The target is a bacterial Peptidase M15A C-terminal domain-containing protein.

Target sequence: MKNFQLHELVDKVTFEAEGEAAWKHLDGNALLALDDLSDFFSLLKGIHVPVICNNWHSGGQFQFRGYRPPFYPAHLSPLGSAHRTGKAFDLDVRGYNAEDARRLIIANQDSTLLSKIMRMEADVGWLHIDVMETGRPRIYLFRA

Starting binder sequence: NEEIVKEVMPEEDFEKYIKYVNKGAKVKKKMKTDKDNTQELEPEMQKFSAKALEVFAKYYPEVAAKYAAAQ

Folding the sequences together gives this model.
């Protein structure tokens, strides 16, 4: 990973129990999609644009915007969630609200940097991306 | 899913765990019905998720083994 560290992508419990071994929970295409997304926004703006997933390591409130382990409560995340197989990330993009970030991604979805993103969640206050197979040629917007 | 968690911890810890799960579930339900406020509500749900798993962290090796065996 060029743009992200492991503690940004897994919860505190998993990280402290497994250390660097926790990389195994994160899908390789999802990791490439996330690195490329970070590059996309930095190229678009012409300066470094922070893309924030988890922030618990620095005292923030987010631990479950990346990987959600099997014991994560089903009432809080469906068992079929892309997060449970390390295929999804929930993000803040510095300087863009979630709706604007989604619109920019859709408008530029022919970019090779965005080519691995399969889905985004509509109408939420964060940018959700994932690499779940859809059979569609374009990014699919879903509503949970 | 909660049955495996219940098996690996004392009842008093499980009661604390499920209390936080239920608090998180109430926030999640509100996020589904109030889409305009999901930005404010997500940190609260994440807080309760973190509190639930913090109770759980003491029992991680046993739970990880049970979930692996259930696969």
């Amino acid at each position: 990973m060029k743009n992200f560290q492991l503690h940004e992508l897994v919860d505190k419990v998993t990280f402290e129990a497994e250390g660097e071994a926790a990389w195994k929970h994160l899908d390789g295409n999802a990791l490439l999609a996330l690195d490329d997304l970070s590059d996309f926004f930095s190229l678009l703006k012409g300066i470094h644009v922070p893309v924030i997933c988890n922030n618990w390591h620095s005292g923030g409130q987010f631990q479950f915007r990346g990987y959600r382990p099997p014991f994560y409560p089903a009432h809080l995340s469906p068992l079929g969630s892309a997060h449970r197989t390390g295929k999804a990330f929930d993000l803040d993009v510095r300087g863009y609200n979630a709706e604007d970030a989604r619109r920019l991604i859709i408008a530029n979805q022919d970019s090779t940097l965005l080519s691995k993103i399969m889905r985004m969640e509509a109408d939420v206050g964060w940018l959700h991306i994932d690499v779940m197979e859809t059979g569609r040629p374009r990014i699919y917007l879903f509503r949970a | 899913n909660e049955e495996i968690v219940k098996e690996v911890m004392p009842e008093e810890d499980f009661e604390k765990y499920i209390k936080y799960v239920n608090k998180g579930a109430k926030v999640k339900k509100k996020m589904k019905t109030d889409k305009d406020n999901t930005q404010e509500l997500e940190p609260e749900m994440q807080k309760f998720s973190a509190k639930a798993l913090e109770v759980f962290a003491k029992y991680y090796p046993e739970v990880a083994a049970k979930y692996a065996a259930a696969q």

Every structure and binding outcome described here is a computational prediction, not a measurement.

## Mutant 1: T33A and Q39R

The starting design is our first reference. Its Thr33, in helix 2, has no consistent contact with the target, while Gln39, in helix 3, just grazes the target's Gly125.

Provided T33A and Q39R are present, the binder's hold is predicted to tighten, and this mutant becomes the reference. Arg39 forms a salt bridge with the target's Asp92 and hydrogen-bonds to the Gly125 backbone, despite lying near the positive Arg65. The binder's Lys35, Thr38 and Met45 also gain contacts. Ala33 touches nothing consistently, so arginine's reach and charge are the likelier cause, though neither replacement is tested alone.

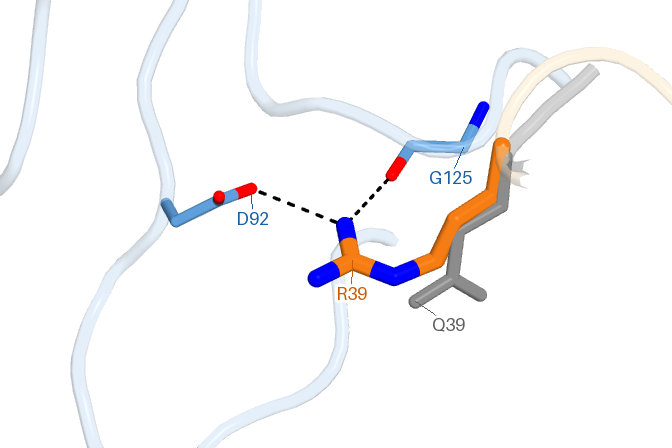
Q39R beside the target's Asp92 and Gly125, with the old side chain gray, the new one orange and target residues blue. Each close-up shows one of several predicted models, with close polar atoms joined by dashes; some don't hold up in repeat predictions, and the text doesn't count them.

## Mutant 2: K28G and M31F

Both positions are in the binder's helix 2, where Lys28 rests against the target's Leu76 and Met31 against its Trp126.

Where K28G and M31F are made, predicted affinity falls steeply. Gly28 loses the leucine contact, and Phe31 only skims Trp126. Glycine removes a side chain and tends to destabilize helices, while a rigid ring may fit less well than flexible methionine.

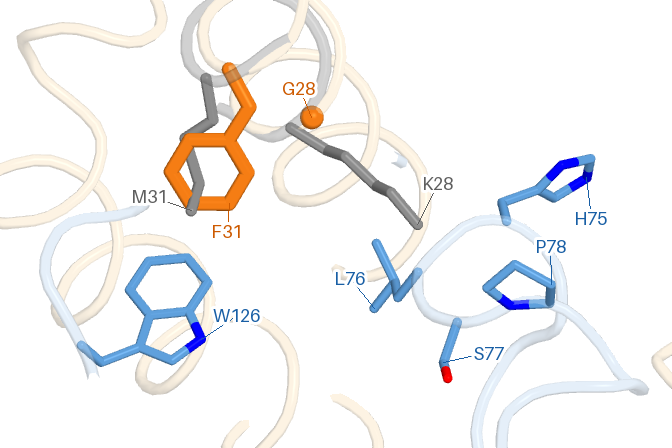
K28G and M31F near the target's His75, Leu76 and Trp126.

## Mutant 3: R39L, P43F and Y67V

These replacements span helix 3. Arg39 pairs with the target's Asp92, Pro43 lies against its Phe62, and Tyr67 covers its Pro70 and Phe71.

This mutant's predicted affinity sinks far below the reference. It cannot be placed reliably on the target, so there are no new contacts to read. Leucine cannot form a salt bridge, phenylalanine is much bulkier than proline, and valine lacks tyrosine's broad ring; any of these could contribute.

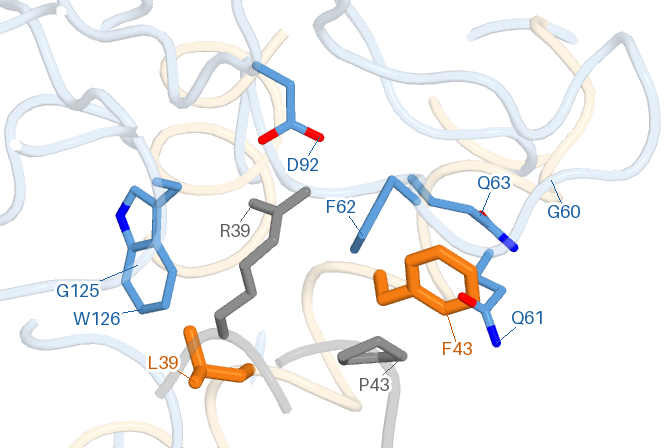
R39L and P43F overlaid on the reference pose, near the target's Phe62, Asp92 and Gly125.

## Mutant 4: M31H and Y60L

The binder's Met31 touches the target's Trp126. Tyr60, in helix 3, lies against the target's Val13, Ala17, Glu18 and Phe71, and hydrogen-bonds to Glu18.

When M31H and Y60L are applied, binding should weaken greatly. No trustworthy bound structure emerges. Leucine gives up both the ring and the hydroxyl, which plausibly matters on a partly greasy, partly acidic surface, but the more polar His31 may share the blame.

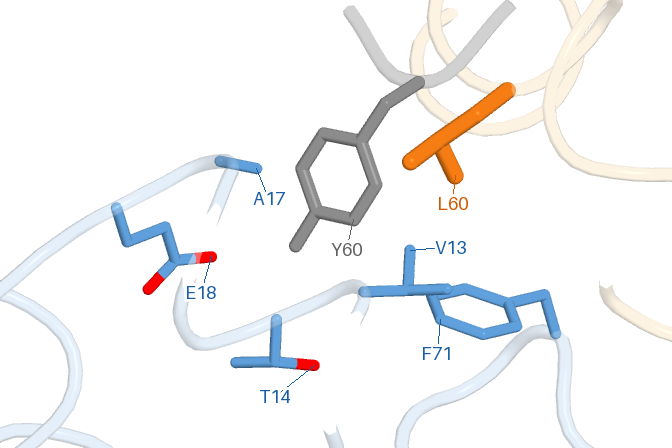
Y60L with the target's Val13, Thr14, Ala17, Glu18 and Phe71.

## Mutant 5: E42I and Q46E

In helix 3, Glu42 touches the target's Phe62 and Trp126 and forms a salt bridge with Arg65, though the negative Asp90 is close. Gln46 lies against the target's Phe62 and Phe64 and hydrogen-bonds to the backbone of Gln63 and Phe64.

The E42I and Q46E mutant is one to drop, as it is predicted to bind far worse. Ile42 now touches the target's Asp123 and Glu46 its Trp126, with their original contacts gone. Isoleucine has no charge to offer Arg65, and glutamate cannot donate hydrogen bonds as glutamine does, so the helix probably loses two anchors together.

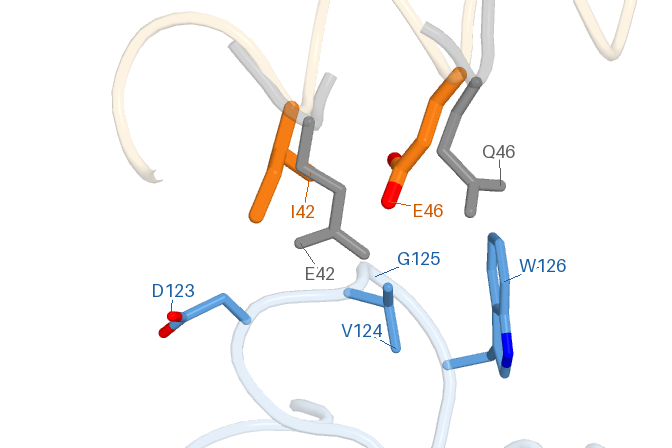
Q46E and E42I near the target's Asp123 and Trp126, with the old binder overlaid on the new pose.

## Mutant 6: E42D and A57V

Here the binder's Glu42, partner of the target's Arg65, Phe62 and Trp126, is shortened by one carbon. Ala57, further along helix 3, brushes the target's Val13.

As a result of E42D and A57V, computed affinity decreases. Asp42 keeps Arg65 and Trp126 but no longer reaches Phe62, and Val57 makes no lasting contact. Charge alone may be insufficient at position 42, although both new residues also suit a helix less well than those they replace.

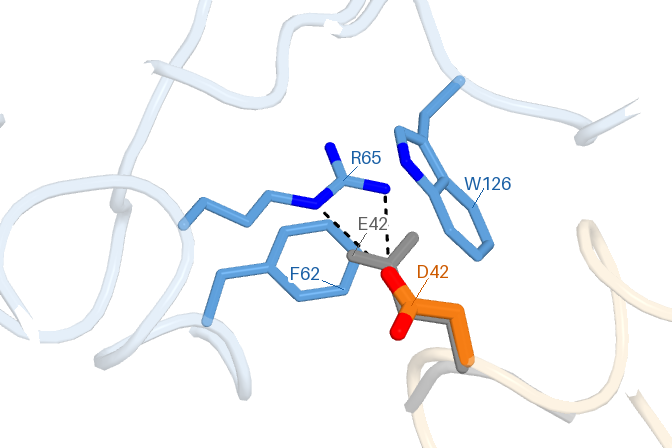
E42D among the target's Phe62, Arg65 and Trp126.

## Mutant 7: E2H and G24Y

Glu2, in helix 1, hydrogen-bonds to the target's His75. Gly24, in helix 2, makes glancing contact with its Leu76.

With E2H and G24Y present, the binder's hold is expected to loosen markedly. His2 keeps the hydrogen bond and Tyr24 leans on Leu76, but the binder shifts, and its Val21, Lys28 and Lys35 lose contacts. A large ring in glycine's place may wedge the surfaces apart, costing more than it adds.

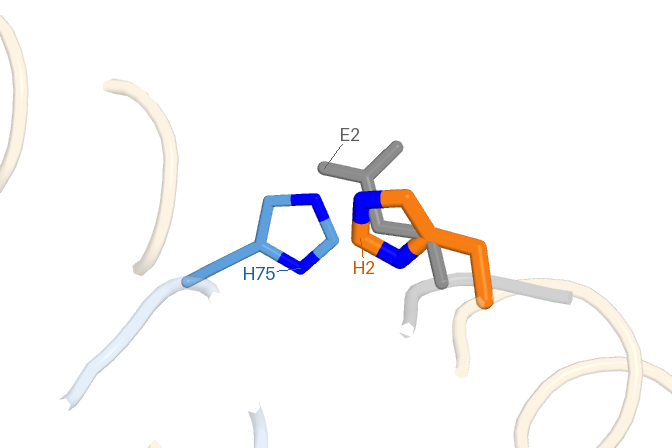
E2H beside the target's His75, with the old binder overlaid on the new pose.

## Mutant 8: K35R, S49L and Y60R

Lys35, in a binder loop, touches the target's Asp123 and hydrogen-bonds to its Ala144 backbone. Ser49, in helix 3, meets the target's Phe64 and hydrogen-bonds to Tyr72, while Tyr60 occupies the patch around Glu18.

Where these three replacements are made, modelled affinity slips. Arg35 trades its contacts for a salt bridge with the target's Glu121, and Leu49 reaches Leu76 but loses the hydrogen bond. Arg60 pairs with Glu18 and keeps Ala17, yet abandons Val13 and Phe71. The new salt bridges seemingly fail to repay what is lost.

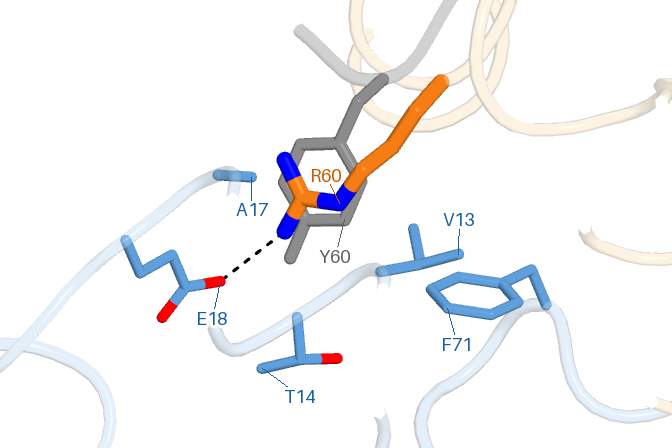
Y60R with the target's Val13, Ala17, Glu18 and Phe71.

## Mutant 9: E42S, P43Q and A52I

The binder's Glu42 and Pro43 both meet the target's Phe62, with Glu42 also engaging Arg65 and Trp126. Ala52, in the same helix, has no regular partner.

This mutant's predicted affinity falls below the reference. Gln43 touches the target's Gln61 and Phe62, and Ile52 finds Pro73, but Ser42 retains only Trp126. The missing Arg65 salt bridge is a plausible cause, alongside hydrogen bonds lost by the binder's Glu2 and Lys35.

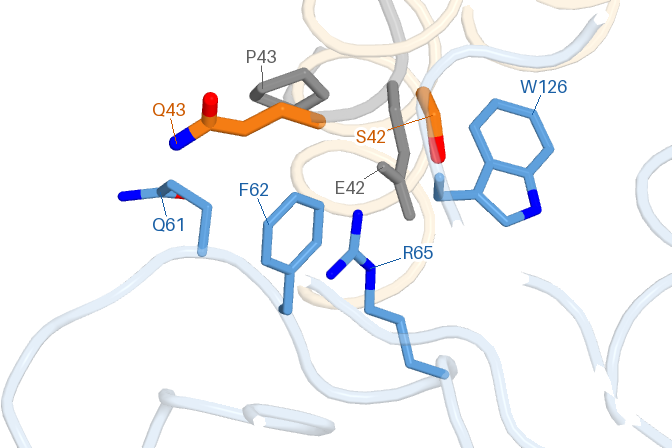
E42S and P43Q near the target's Gln61, Phe62, Arg65 and Trp126.

## Mutant 10: R39A, Y60D and Y67F

In the reference, Arg39 pairs with the target's Asp92, Tyr60 bonds to its Glu18, and Tyr67 rests on its Pro70 and Phe71.

When R39A, Y60D and Y67F are applied, binding should weaken sharply. The mutant's position on the target is uncertain. Alanine removes a salt bridge and aspartate would put a negative charge beside Glu18, so the milder Y67F cannot be judged separately.

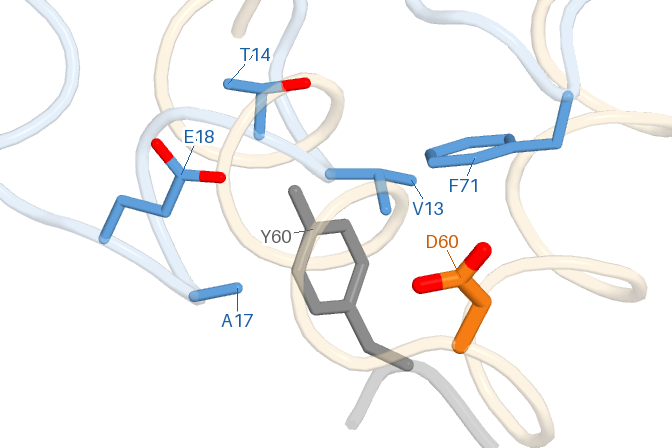
Y60D overlaid on the reference pose, near the target's Val13, Glu18 and Phe71.

## Mutant 11: G24P, E42L and Y60K

The binder's Gly24 sits at the edge of the target's Leu76, Glu42 pairs with its Arg65, and Tyr60 spans its Val13, Ala17, Glu18 and Phe71.

This mutant is set aside, with far worse predicted binding and no dependable bound arrangement. Proline may disrupt helix 2, and leucine cannot pair with Arg65. Lysine complements Glu18 in charge but lacks tyrosine's flat surface.

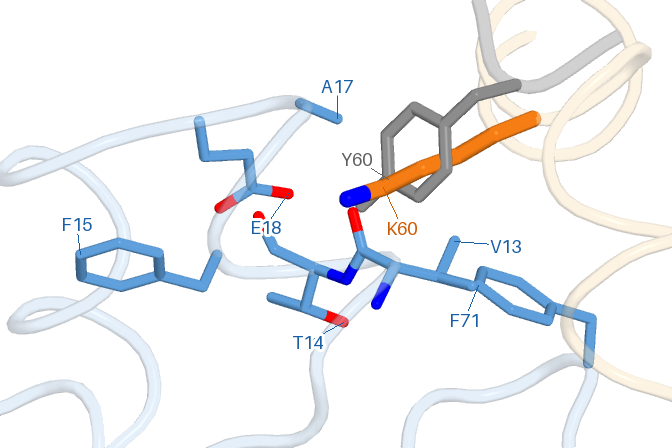
Y60K overlaid on the reference pose, near the target's Val13, Ala17, Glu18 and Phe71.

## Mutant 12: P43E and Y60W

The binder's Pro43 touches the target's Phe62. Tyr60, with its hydrogen bond to the target's Glu18, is exchanged for a larger aromatic residue.

As a result of P43E and Y60W, predicted affinity decreases substantially. Glu43 keeps Phe62 and adds Gln61, but Trp60 holds only Phe71, losing Val13, Ala17 and Glu18. This suggests that tyrosine's size and hydroxyl matter beyond being aromatic, though the new charge at position 43 may also hurt.

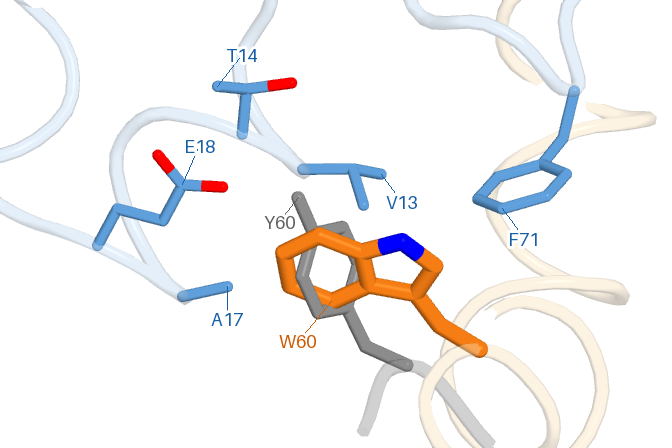
Y60W with the target's Val13, Ala17, Glu18 and Phe71.

## Mutant 13: L53I, A57G and P61F

All three lie in helix 3. Leu53 contacts the target's Phe64, Phe71, Tyr72 and Pro73, Ala57 lightly touches Val13, and Pro61 has no consistent partner.

Provided these replacements are present, the binder's hold is predicted to tighten greatly, and this mutant becomes the reference. Ile53 exchanges Phe71 for Val13, Gly57 still grazes Val13, and Phe61 settles against Ala17 and Glu18. The binder's Asn1 gains backbone hydrogen bonds to the target's Pro70 and Tyr72, while Glu2, Val21 and Lys28 each give up a contact.

Phe61 probably extends the covered surface, and removing proline may let the helix sit more comfortably. Still, the credit belongs to the three together.

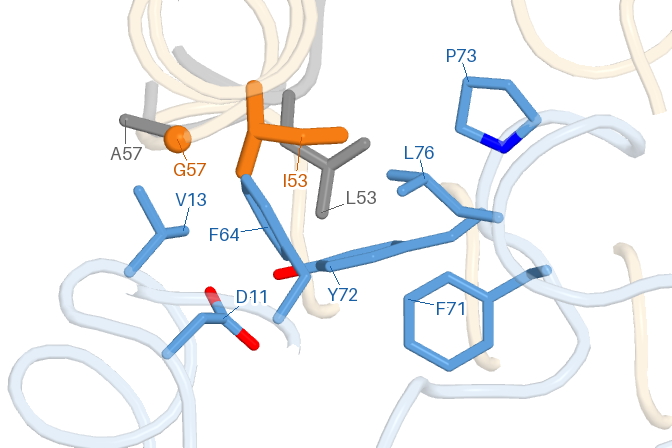
L53I and A57G near the target's Val13, Phe64, Phe71, Tyr72 and Pro73.

## Mutant 14: F56A, G57F and Y67D

In the new reference, Phe56 lies against the target's Phe71 and Tyr72, and Gly57 is beside Val13. Tyr67 covers the target's Pro70 and Phe71 and hydrogen-bonds to Arg84.

Where F56A, G57F and Y67D are made, computed affinity drops a long way. Phe57 meets Val13, but Ala56 keeps only Phe71 and Asp67 only Pro70, with no salt bridge to Arg84. Stripping two rings from this aromatic stretch of the target likely outweighs adding one nearby.

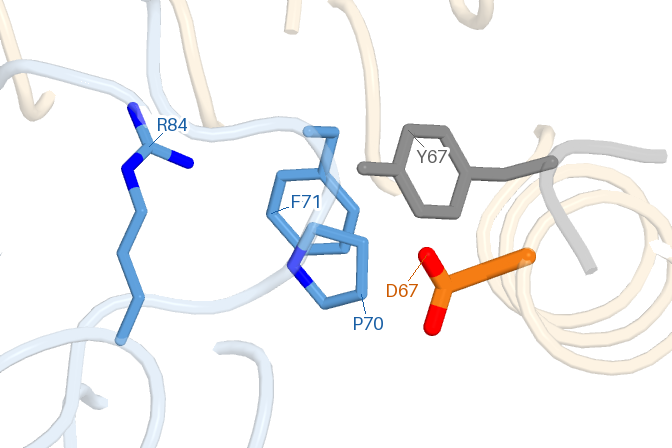
Y67D beside the target's Pro70, Phe71 and Arg84.

## Mutant 15: N1D, Y17F and K35R

The binder's Asn1 touches the target's Phe71 and bonds to the neighboring backbone, and Tyr17, in helix 2, rests on Pro73. Lys35 engages the target's Glu121, Asp123 and Ala144.

This mutant's predicted affinity stays about level, and the reference is unchanged. Phe17 keeps Pro73, Asp1 merely brushes Phe71, and Arg35 moves to the target's Arg143. The contacts do not explain why losing those polar bonds costs so little, though the chain end and loop may simply be adaptable.

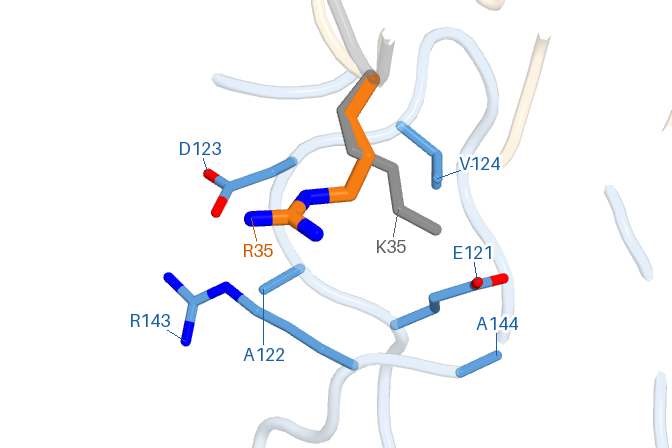
K35R near the target's Glu121, Asp123, Arg143 and Ala144.

## Mutant 16: K28R and E54K

The binder's Lys28 now touches the target's His75 and bonds to its backbone, close to the positive Arg68. Glu54, in helix 3, just reaches the target's Val13.

When K28R and E54K are applied, binding should persist roughly unchanged, so neither is kept. Arg28 reproduces lysine's contacts and Lys54 remains marginal, as might be expected of a conservative swap and a position at the rim.

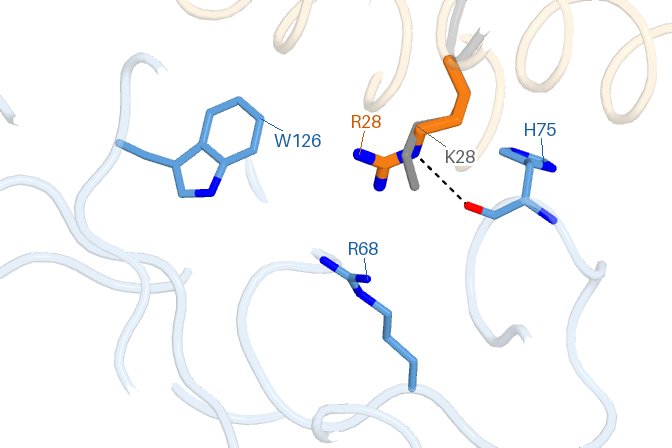
K28R with the target's Arg68, His75 and Trp126.

## What the target wants

The best design is mutant 13, carrying T33A, Q39R, L53I, A57G and P61F. It is predicted to bind far better than the start, with a confidently modelled interface.

Final binder sequence: NEEIVKEVMPEEDFEKYIKYVNKGAKVKKKMKADKDNTRELEPEMQKFSAKAIEVFGKYYFEVAAKYAAAQ

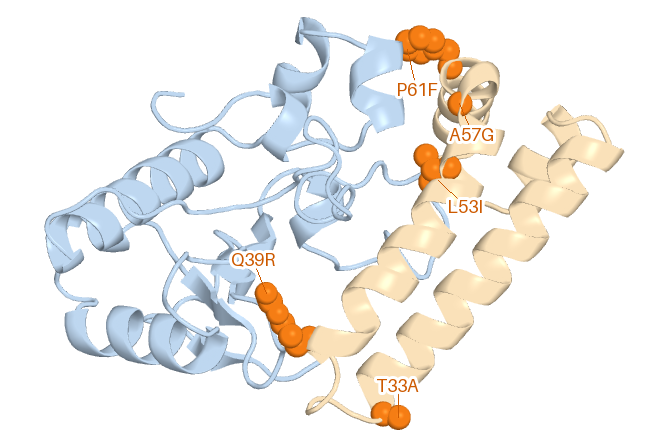
The final complex, with the target pale blue, the binder pale orange and side chains that differ from the start as orange spheres.

Because replacements come in groups, preferences at single positions are inferences. The predictions favor a binder whose helix 3 carries most of the interface, beginning with long polar side chains: Arg39 for the target's Asp92, Glu42 for its Arg65 and Phe62, and Gln46 for the backbone at Gln63 and Phe64.

Further along, they favor hydrophobic and aromatic residues. The binder's Ile53, Phe56 and Tyr67 cover the target's Phe64 and its loop from Pro70 to Pro73, while Tyr60 and Phe61 meet the helix bearing Ala17 and Glu18, with small Gly57 alongside. Tyr60 looks especially worth keeping, since every mutant that replaces it is predicted to bind worse.

In helix 2, the predictions favor flexible Met31 against the target's Trp126 and a long basic residue at position 28. Binder positions 1, 17, 35 and 54 appear to tolerate the replacements tried. The changes to avoid are bulk or proline at position 24, shortening or neutralizing the charged residues at 39 and 42, and stripping away the rings that surround the target's Phe71.